# Replacements in a minibinder against a bacterial DUF1844 domain-containing protein

The target is a bacterial DUF1844 domain-containing protein.

Target sequence: MTFTGFILSLATTAAVHFGDIADPNTGEKIEPNLPAAAQMIELIALLQEKTKGNLIEPEERLVDDLLYELRLRYVQAQQGGSRIIHP

Starting minibinder: SNPMAEYAERQFDEIEELAERKGLSVRPLRAVRRPIVQFAEEMGEEAREVAEATFANLRRGVEAA

Predicted complex (target, then binder):
Amino acid sequence: MTFTGFILSLATTAAVHFGDIADPNTGEKIEPNLPAAAQMIELIALLQEKTKGNLIEPEERLVDDLLYELRLRYVQAQQGGSRIIHP
Amino acid sequence: SNPMAEYAERQFDEIEELAERKGLSVRPLRAVRRPIVQFAEEMGEEAREVAEATFANLRRGVEAA
């Protein structure tokens, strides 16, 4: 397993916890679990910090961009039931 | 031309189409699409093994959902 493979597996796990796909290892679809999705995102962020200065540029960009996109998805999921309407 | 980027784009097209046919949101796939395709483009054949594993996982997750 490579570092990049591990990062991508964590991102996939976040998608499972968003309720958007089934768990690819068990085939089980589960109820959305936003706290668990957030934990996967936090783990990716921890790994980014612990590997800072040690990644090649494509790996750095992948991790940075994945975090951005997953955090955006998380915020959207939080706001899905509570839409702010502009006047 | 970049064969790994084209491969990754084709994989995402297929998986997103499958998700749409099943009535699933494509949003999580689109969220990771650009980062993964760009990584495949930058790394070329060095990304093949990790890209193949990633697409297999995403496809299985969509198929089982």
């Amino acid at each position: 397993m490579t570092f990049t493979g591990f990062i991508l597996s964590l991102a996939t796990t976040a998608a499972v916890h968003f309720g958007d796909i089934a768990d690819p290892n068990t085939g089980e679809k589960i109820e959305p679990n936003l706290p668990a999705a957030a934990q996967m995102i936090e783990l990716i962020a921890l790994l980014q910090e612990k590997t800072k200065g040690n990644l090649i540029e494509p790996e750095e960009r992948l991790v940075d961009d994945l975090l951005y996109e997953l955090r955006l998805r998380y915020v959207q999921a939080q706001q899905g039931g509570s839409r702010i309407i502009h006047p | 031309s970049n064969p790994m980027a084209e491969y990754a784009e084709r994989q995402f097209d297929e998986i997103e189409e499958l998700a749409e046919r099943k009535g699933l949101s494509v949003r999580p796939l689109r969220a990771v699409r650009r980062p993964i395709v760009q990584f495949a483009e930058e790394m070329g054949e060095e990304a093949r093994e990790v890209a193949e594993a990633t697409f297999a996982n995403l496809r299985r997750g969509v198929e089982a959902a």

All structures and shifts in binding described here come from computation, not from experiment.

## Round 1: V50Y

V50, in the binder's helix 3, rests against target T4. With tyrosine in its place, predicted affinity falls sharply, and the starting design remains the reference.

Y50 reaches target T2 as well as T4, but binder T54 loses its contact with target L8. The ring may be too bulky to let the helix sit well.

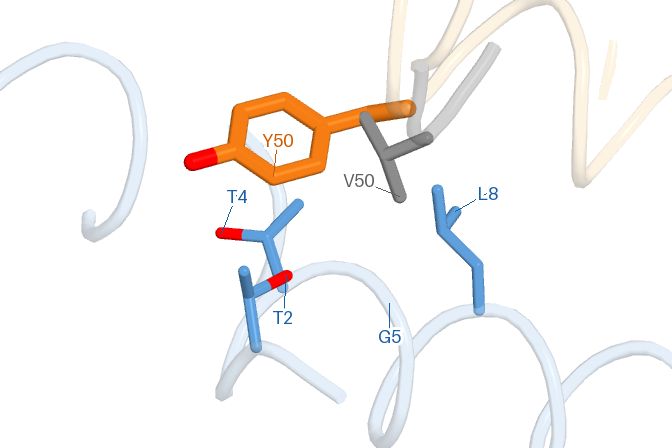
V50Y near target T2, T4, G5 and L8, with the old side chain gray, the new one orange and target residues blue. Dashes in these pictures mark polar contacts in a single prediction; a bond that most other predictions lack is treated as absent in the text.

## Round 2: A31S

Serine replaces binder A31, a helix 2 residue that grazes target E69. Predicted affinity rises substantially, and this variant becomes the reference.

S31 also only grazes E69, so its own contacts don't explain the gain. Elsewhere, binder V50 shifts from target T4 to G5, and binder R27 no longer sits near target R73. Relief of that repulsion between positive charges may contribute.

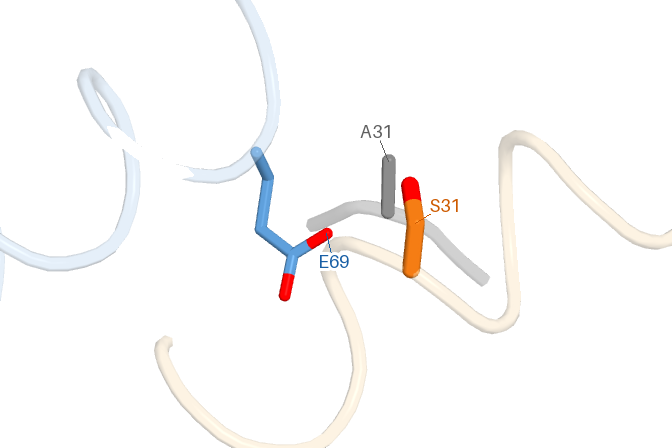
A31S beside target E69.

## Round 3: V50L

Binder V50, now lying against target T2 and G5, becomes leucine. The result is a large fall in predicted affinity, so valine stays.

L50 touches target T4, G5 and L8. Both leucine and tyrosine find new partners yet fare worse, which suggests that this spot suits a compact side chain.

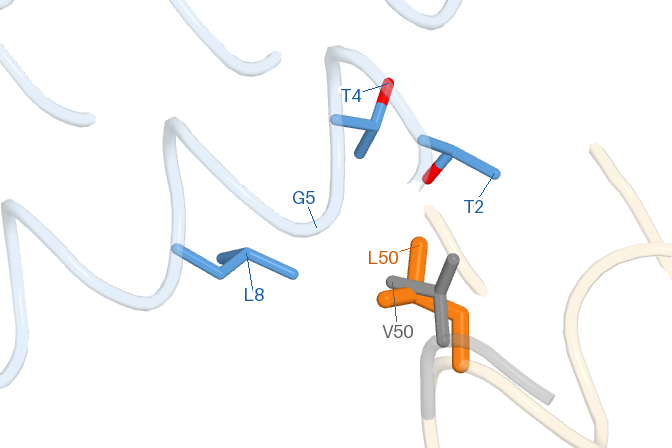
V50L with target T2, T4, G5 and L8.

## Round 4: N57M

In helix 3, binder N57 leans on target P24. Swapping it for methionine makes predicted affinity fall steeply, and the replacement is dropped.

M57 keeps the P24 contact and extends to target S9. A short polar amide may suit this site better than a long, flexible hydrophobic chain, though the contacts show no clear cause.

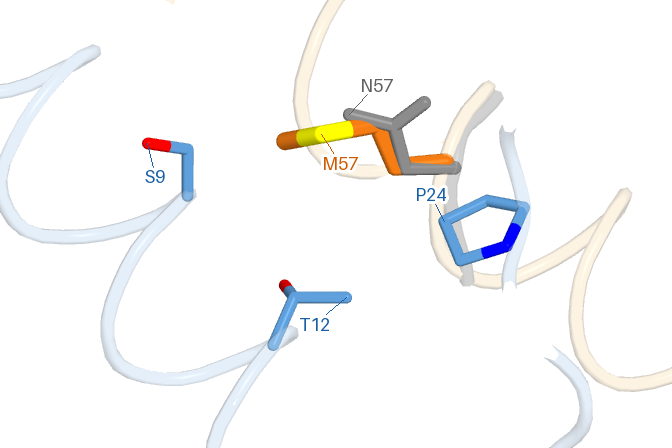
N57M with target S9, T12 and P24.

## Round 5: R60N

Binder R60, also in helix 3, lies against target P24 and hydrogen-bonds to its backbone. When it becomes asparagine, predicted affinity falls far below the reference, which keeps its arginine.

N60 still touches P24, but the hydrogen bond is gone. The shorter side chain probably cannot reach the backbone of this target loop.

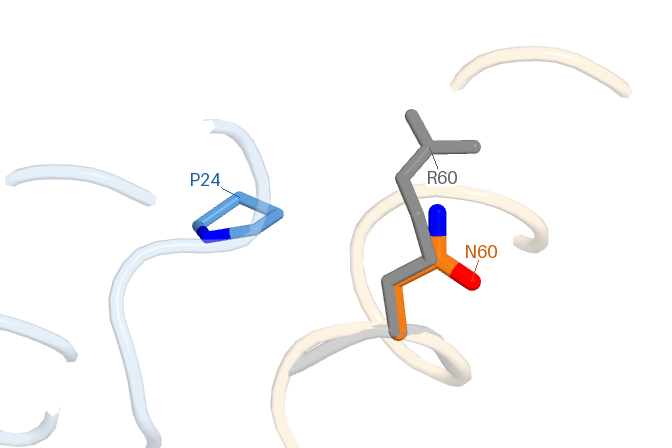
R60N next to target P24.

## Round 6: A51L

Leucine takes the place of binder A51, a helix 3 residue with no lasting target contact. Predicted affinity falls markedly, and alanine is retained.

L51 doesn't engage the target either, while its neighbour V50 trades target G5 for T4. The effect is presumably indirect, perhaps from extra bulk disturbing the binder's own packing.

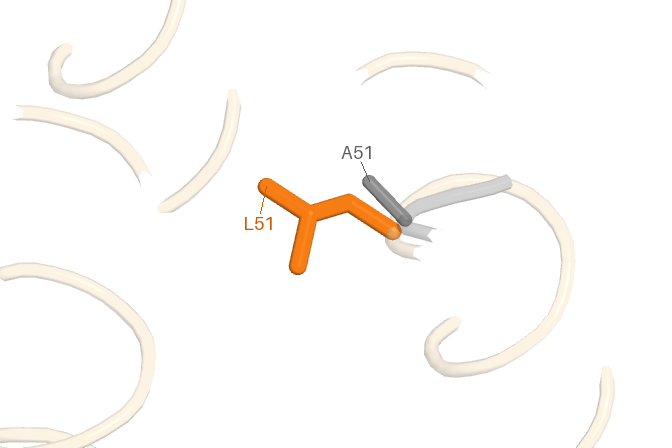
A51L, with no target residue near enough to draw.

## Round 7: Q38D

Binder Q38 in helix 2 brushes target R61 and D65. With aspartate there, predicted affinity falls, so the reference stands.

D38 holds no stable contact with the target. Shortening the side chain likely gives up those light contacts, and a negative charge may be unwelcome near D65. A new hydrogen bond from binder R27 to target Q76 does not compensate.

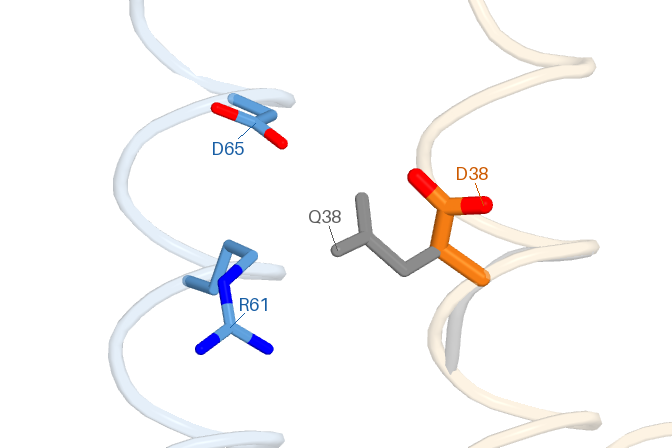
Q38D with target R61 and D65.

## Round 8: S31Y

Binder S31, which only skims target E69, becomes tyrosine. Predicted affinity falls, and serine is kept.

Y31 lies against target A15, E69, L70 and R73 and hydrogen-bonds to target D20, so the contacts alone would suggest a gain. Fitting a large ring among charged groups may cost more in strain or lost hydration than it returns.

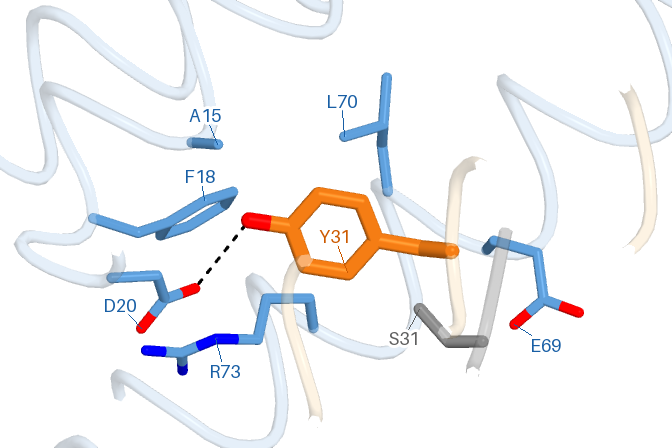
S31Y among target A15, F18, D20, E69, L70 and R73.

## Round 9: E42H and V62I

Binder E42 in helix 2 touches target P58 and forms a salt bridge with target R61, while binder V62 in helix 3 just reaches target I21. They become histidine and isoleucine, respectively. Predicted affinity falls heavily, and neither is carried forward.

The variant cannot be placed reliably on the target, so its contacts are unknown. Removing the salt bridge's negative charge is a plausible cause, but the two replacements cannot be separated.

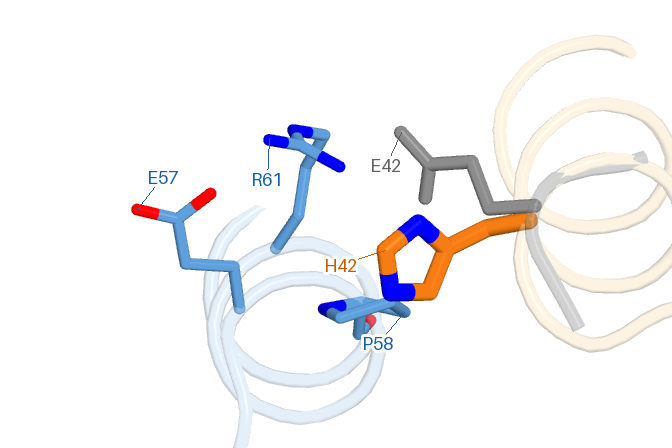
E42H with target E57, P58 and R61, the variant overlaid on the earlier design's pose.

## Round 10: G61N and V62F

In helix 3, binder G61 makes a backbone-to-backbone hydrogen bond with target A22, and binder V62 lightly contacts target I21. With asparagine at 61 and phenylalanine at 62, predicted affinity falls a long way. The reference is unchanged.

Both new side chains meet I21, but the binder shifts. Its hydrogen bonds to the backbone of target A22 and P24 vanish, binder N57 leaves P24, and binder A64 leaves target G27. Added bulk at either position, or both, probably prevents a close approach to this loop.

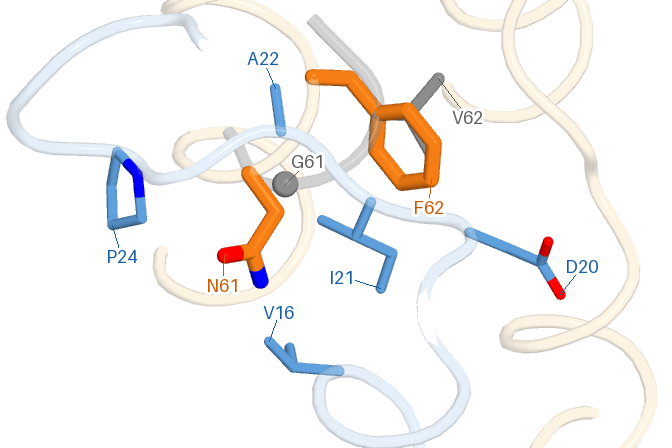
G61N and V62F with target V16, D20, I21, A22 and P24.

## Round 11: A53E

Binder A53, in helix 3, has no regular partner on the target and is changed to glutamate. Predicted affinity rises, so A53E joins A31S in the reference.

E53 also makes no steady target contact, leaving the gain unexplained by the interface. An effect on the binder's helix or overall charge is possible.

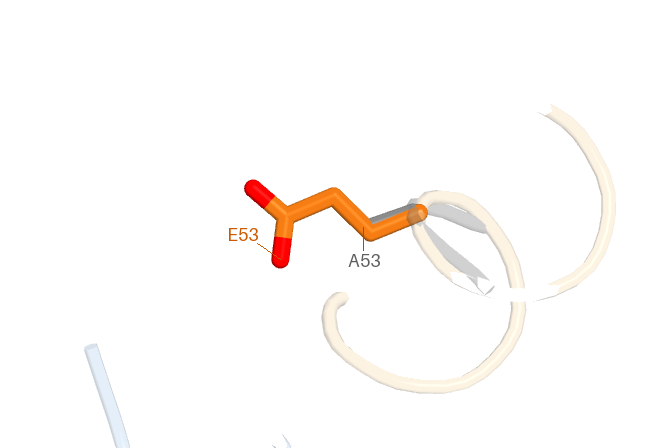
A53E, with no target residue within drawing distance.

## Round 12: Q38R

In this reference, binder Q38 rests on target R61. Arginine in its place brings a steep fall in predicted affinity and is not adopted.

R38 forms a salt bridge with target D65, but also presses its positive charge close to R61. Binder V50 meanwhile loses target T2 and G5. The repulsion and lost packing may outweigh the new bridge.

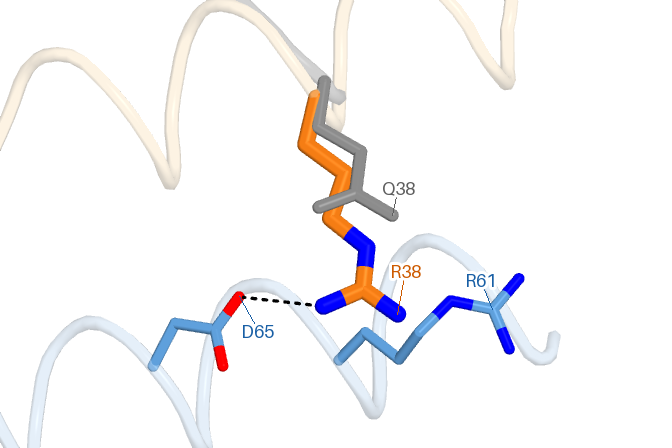
Q38R with target R61 and D65.

## Round 13: F39G and E42Q

In helix 2, binder F39 nestles among target T4, P58, E59 and L62, while binder E42 touches P58 and pairs with the charge of target R61. They become glycine and glutamine. Predicted affinity falls drastically, and both replacements are discarded.

No dependable binding pose emerges. Glycine removes the aromatic ring and tends to weaken helices, while glutamine cannot form the salt bridge. Either or both could be responsible.

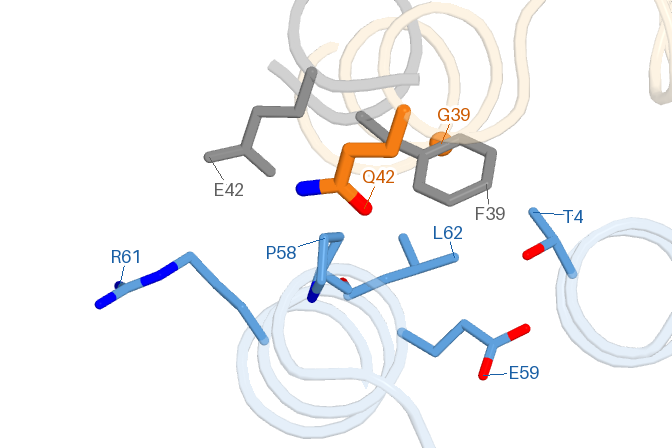
F39G and E42Q with target T4, P58, E59, R61 and L62.

## Round 14: Q38D in the A53E background

Aspartate again replaces binder Q38, this time where the glutamine sits against target R61. Predicted affinity falls sharply, so glutamine remains.

D38 gives up that contact and lies near the like charge of target D65. Together with Q38R, this suggests that either charge meets an unfavorable neighbour here, whereas neutral glutamine can sit near both R61 and D65.

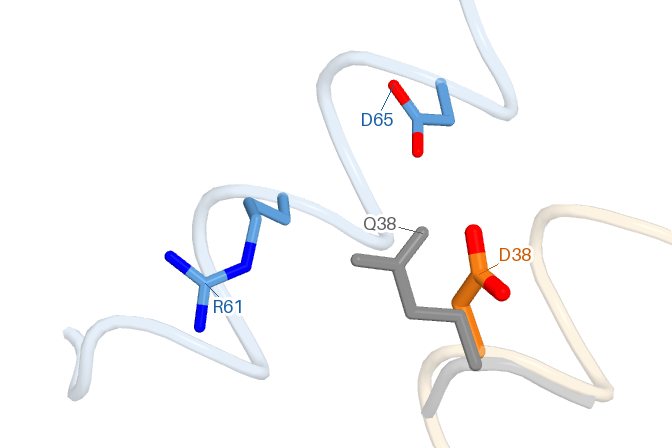
Q38D beside target R61 and D65.

## Round 15: S25N and T54F

Binder S25 lies in a loop without steady target contact, and binder T54 in helix 3 only grazes target L8. They become asparagine and phenylalanine. Predicted affinity rises, and both enter the reference.

N25 still has no partner on the target, while F54 settles against L8. Binder V50 loses target T2 and G5. Better hydrophobic packing on the leucine is an appealing explanation, although neither replacement is tested alone.

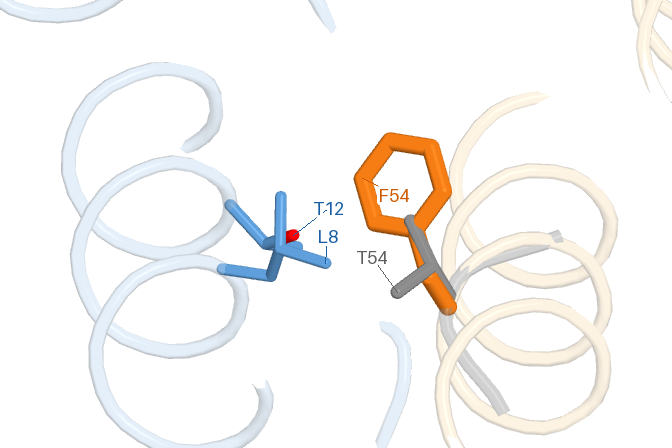
T54F with target L8 and T12.

## Round 16: R60E

Binder R60 now lies against target P24 without the earlier backbone hydrogen bond. Reversing its charge with glutamate leaves predicted affinity about level, and the reference keeps R60.

E60 maintains the P24 contact. The contrast with R60N may arise because there is now no hydrogen bond to lose, and glutamate's carbon chain can supply similar packing.

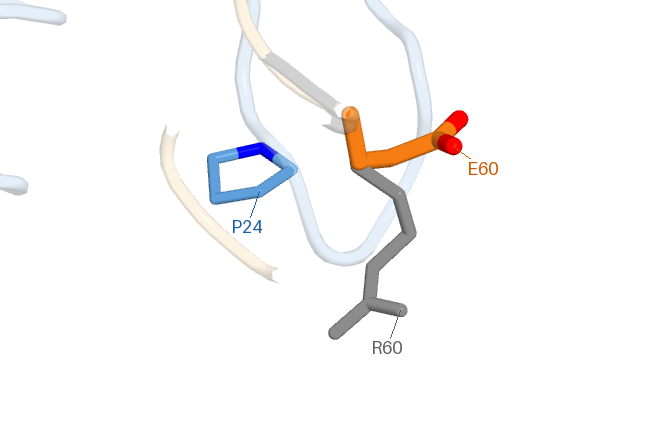
R60E next to target P24.

## Round 17: I36Q and A65E

Binder I36 in helix 2 contacts target L8, and the binder's C-terminal A65 contacts target I21. With glutamine at 36 and glutamate at 65, predicted affinity falls greatly. The pair is set aside.

The modelled pose is too uncertain to give contacts. Each replacement puts a polar group where a nonpolar side chain met a hydrophobic partner, so either could account for the loss.

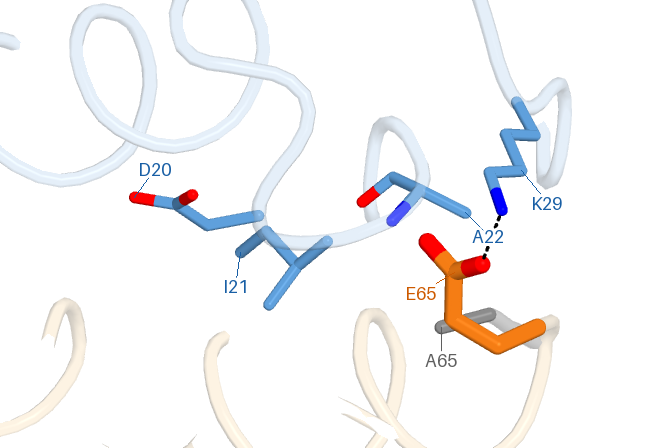
A65E with target D20, I21, A22 and K29.

## Round 18: R27Q

Glutamine replaces binder R27, a helix 2 residue in glancing contact with target I84. Predicted affinity is essentially unchanged, and the reference stays as it is.

Q27 makes no persistent target contact, which suggests that the arginine contributes little in this background.

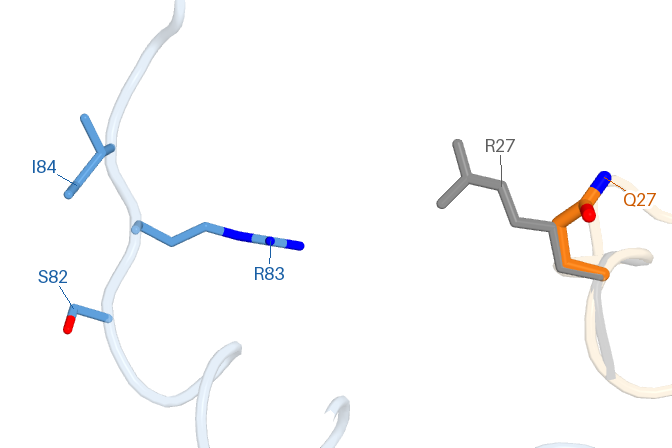
R27Q with target S82, R83 and I84.

## The resulting design

The best design carries S25N, A31S, A53E and T54F. Its predicted affinity is far above that of the start, and its interface is modelled with confidence.

Final sequence: SNPMAEYAERQFDEIEELAERKGLNVRPLRSVRRPIVQFAEEMGEEAREVAEEFFANLRRGVEAA

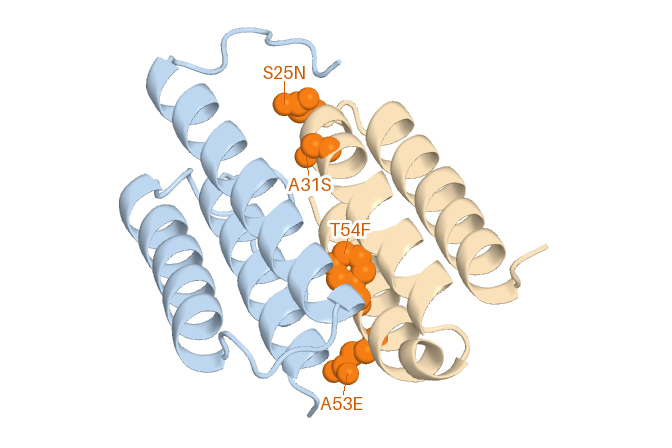
The whole final complex, with the target pale blue, the binder pale orange and side chains that differ from the start as orange spheres.

## What this target wants from a binder

The predictions favor a largely nonpolar face on binder helices 2 and 3. In helix 2, V32 meets target L66, P35 meets target D65 and I36 meets target L8. Binder F39 and M43 gather around target P58, beside the salt bridge from binder E42 to target R61. Keeping a hydrophobic residue at 36, an aromatic at 39 and an acid at 42 looks prudent, though that evidence comes from paired replacements.

In helix 3, the favored arrangement has compact V50 against target T4 and F54 against target L8, with the caveat that F54 arrives together with N25. Binder N57, L58, R60, G61, A64 and A65 follow the target loop from I21 to G27. Glycine at 61 probably allows the close backbone hydrogen bond to target A22, while position 60 accepts arginine or glutamate in the final background.

At the binder's edges, the predictions prefer small, polar serine at 31, neutral glutamine at 38 and glutamate at 53. They disfavor either charge at 38, tyrosine at 31, methionine at 57, and added bulk at 50, 51 or the 61–62 pair. A larger side chain that reaches more of this target often lowers predicted affinity, so extra contact alone is a poor reason to keep a replacement.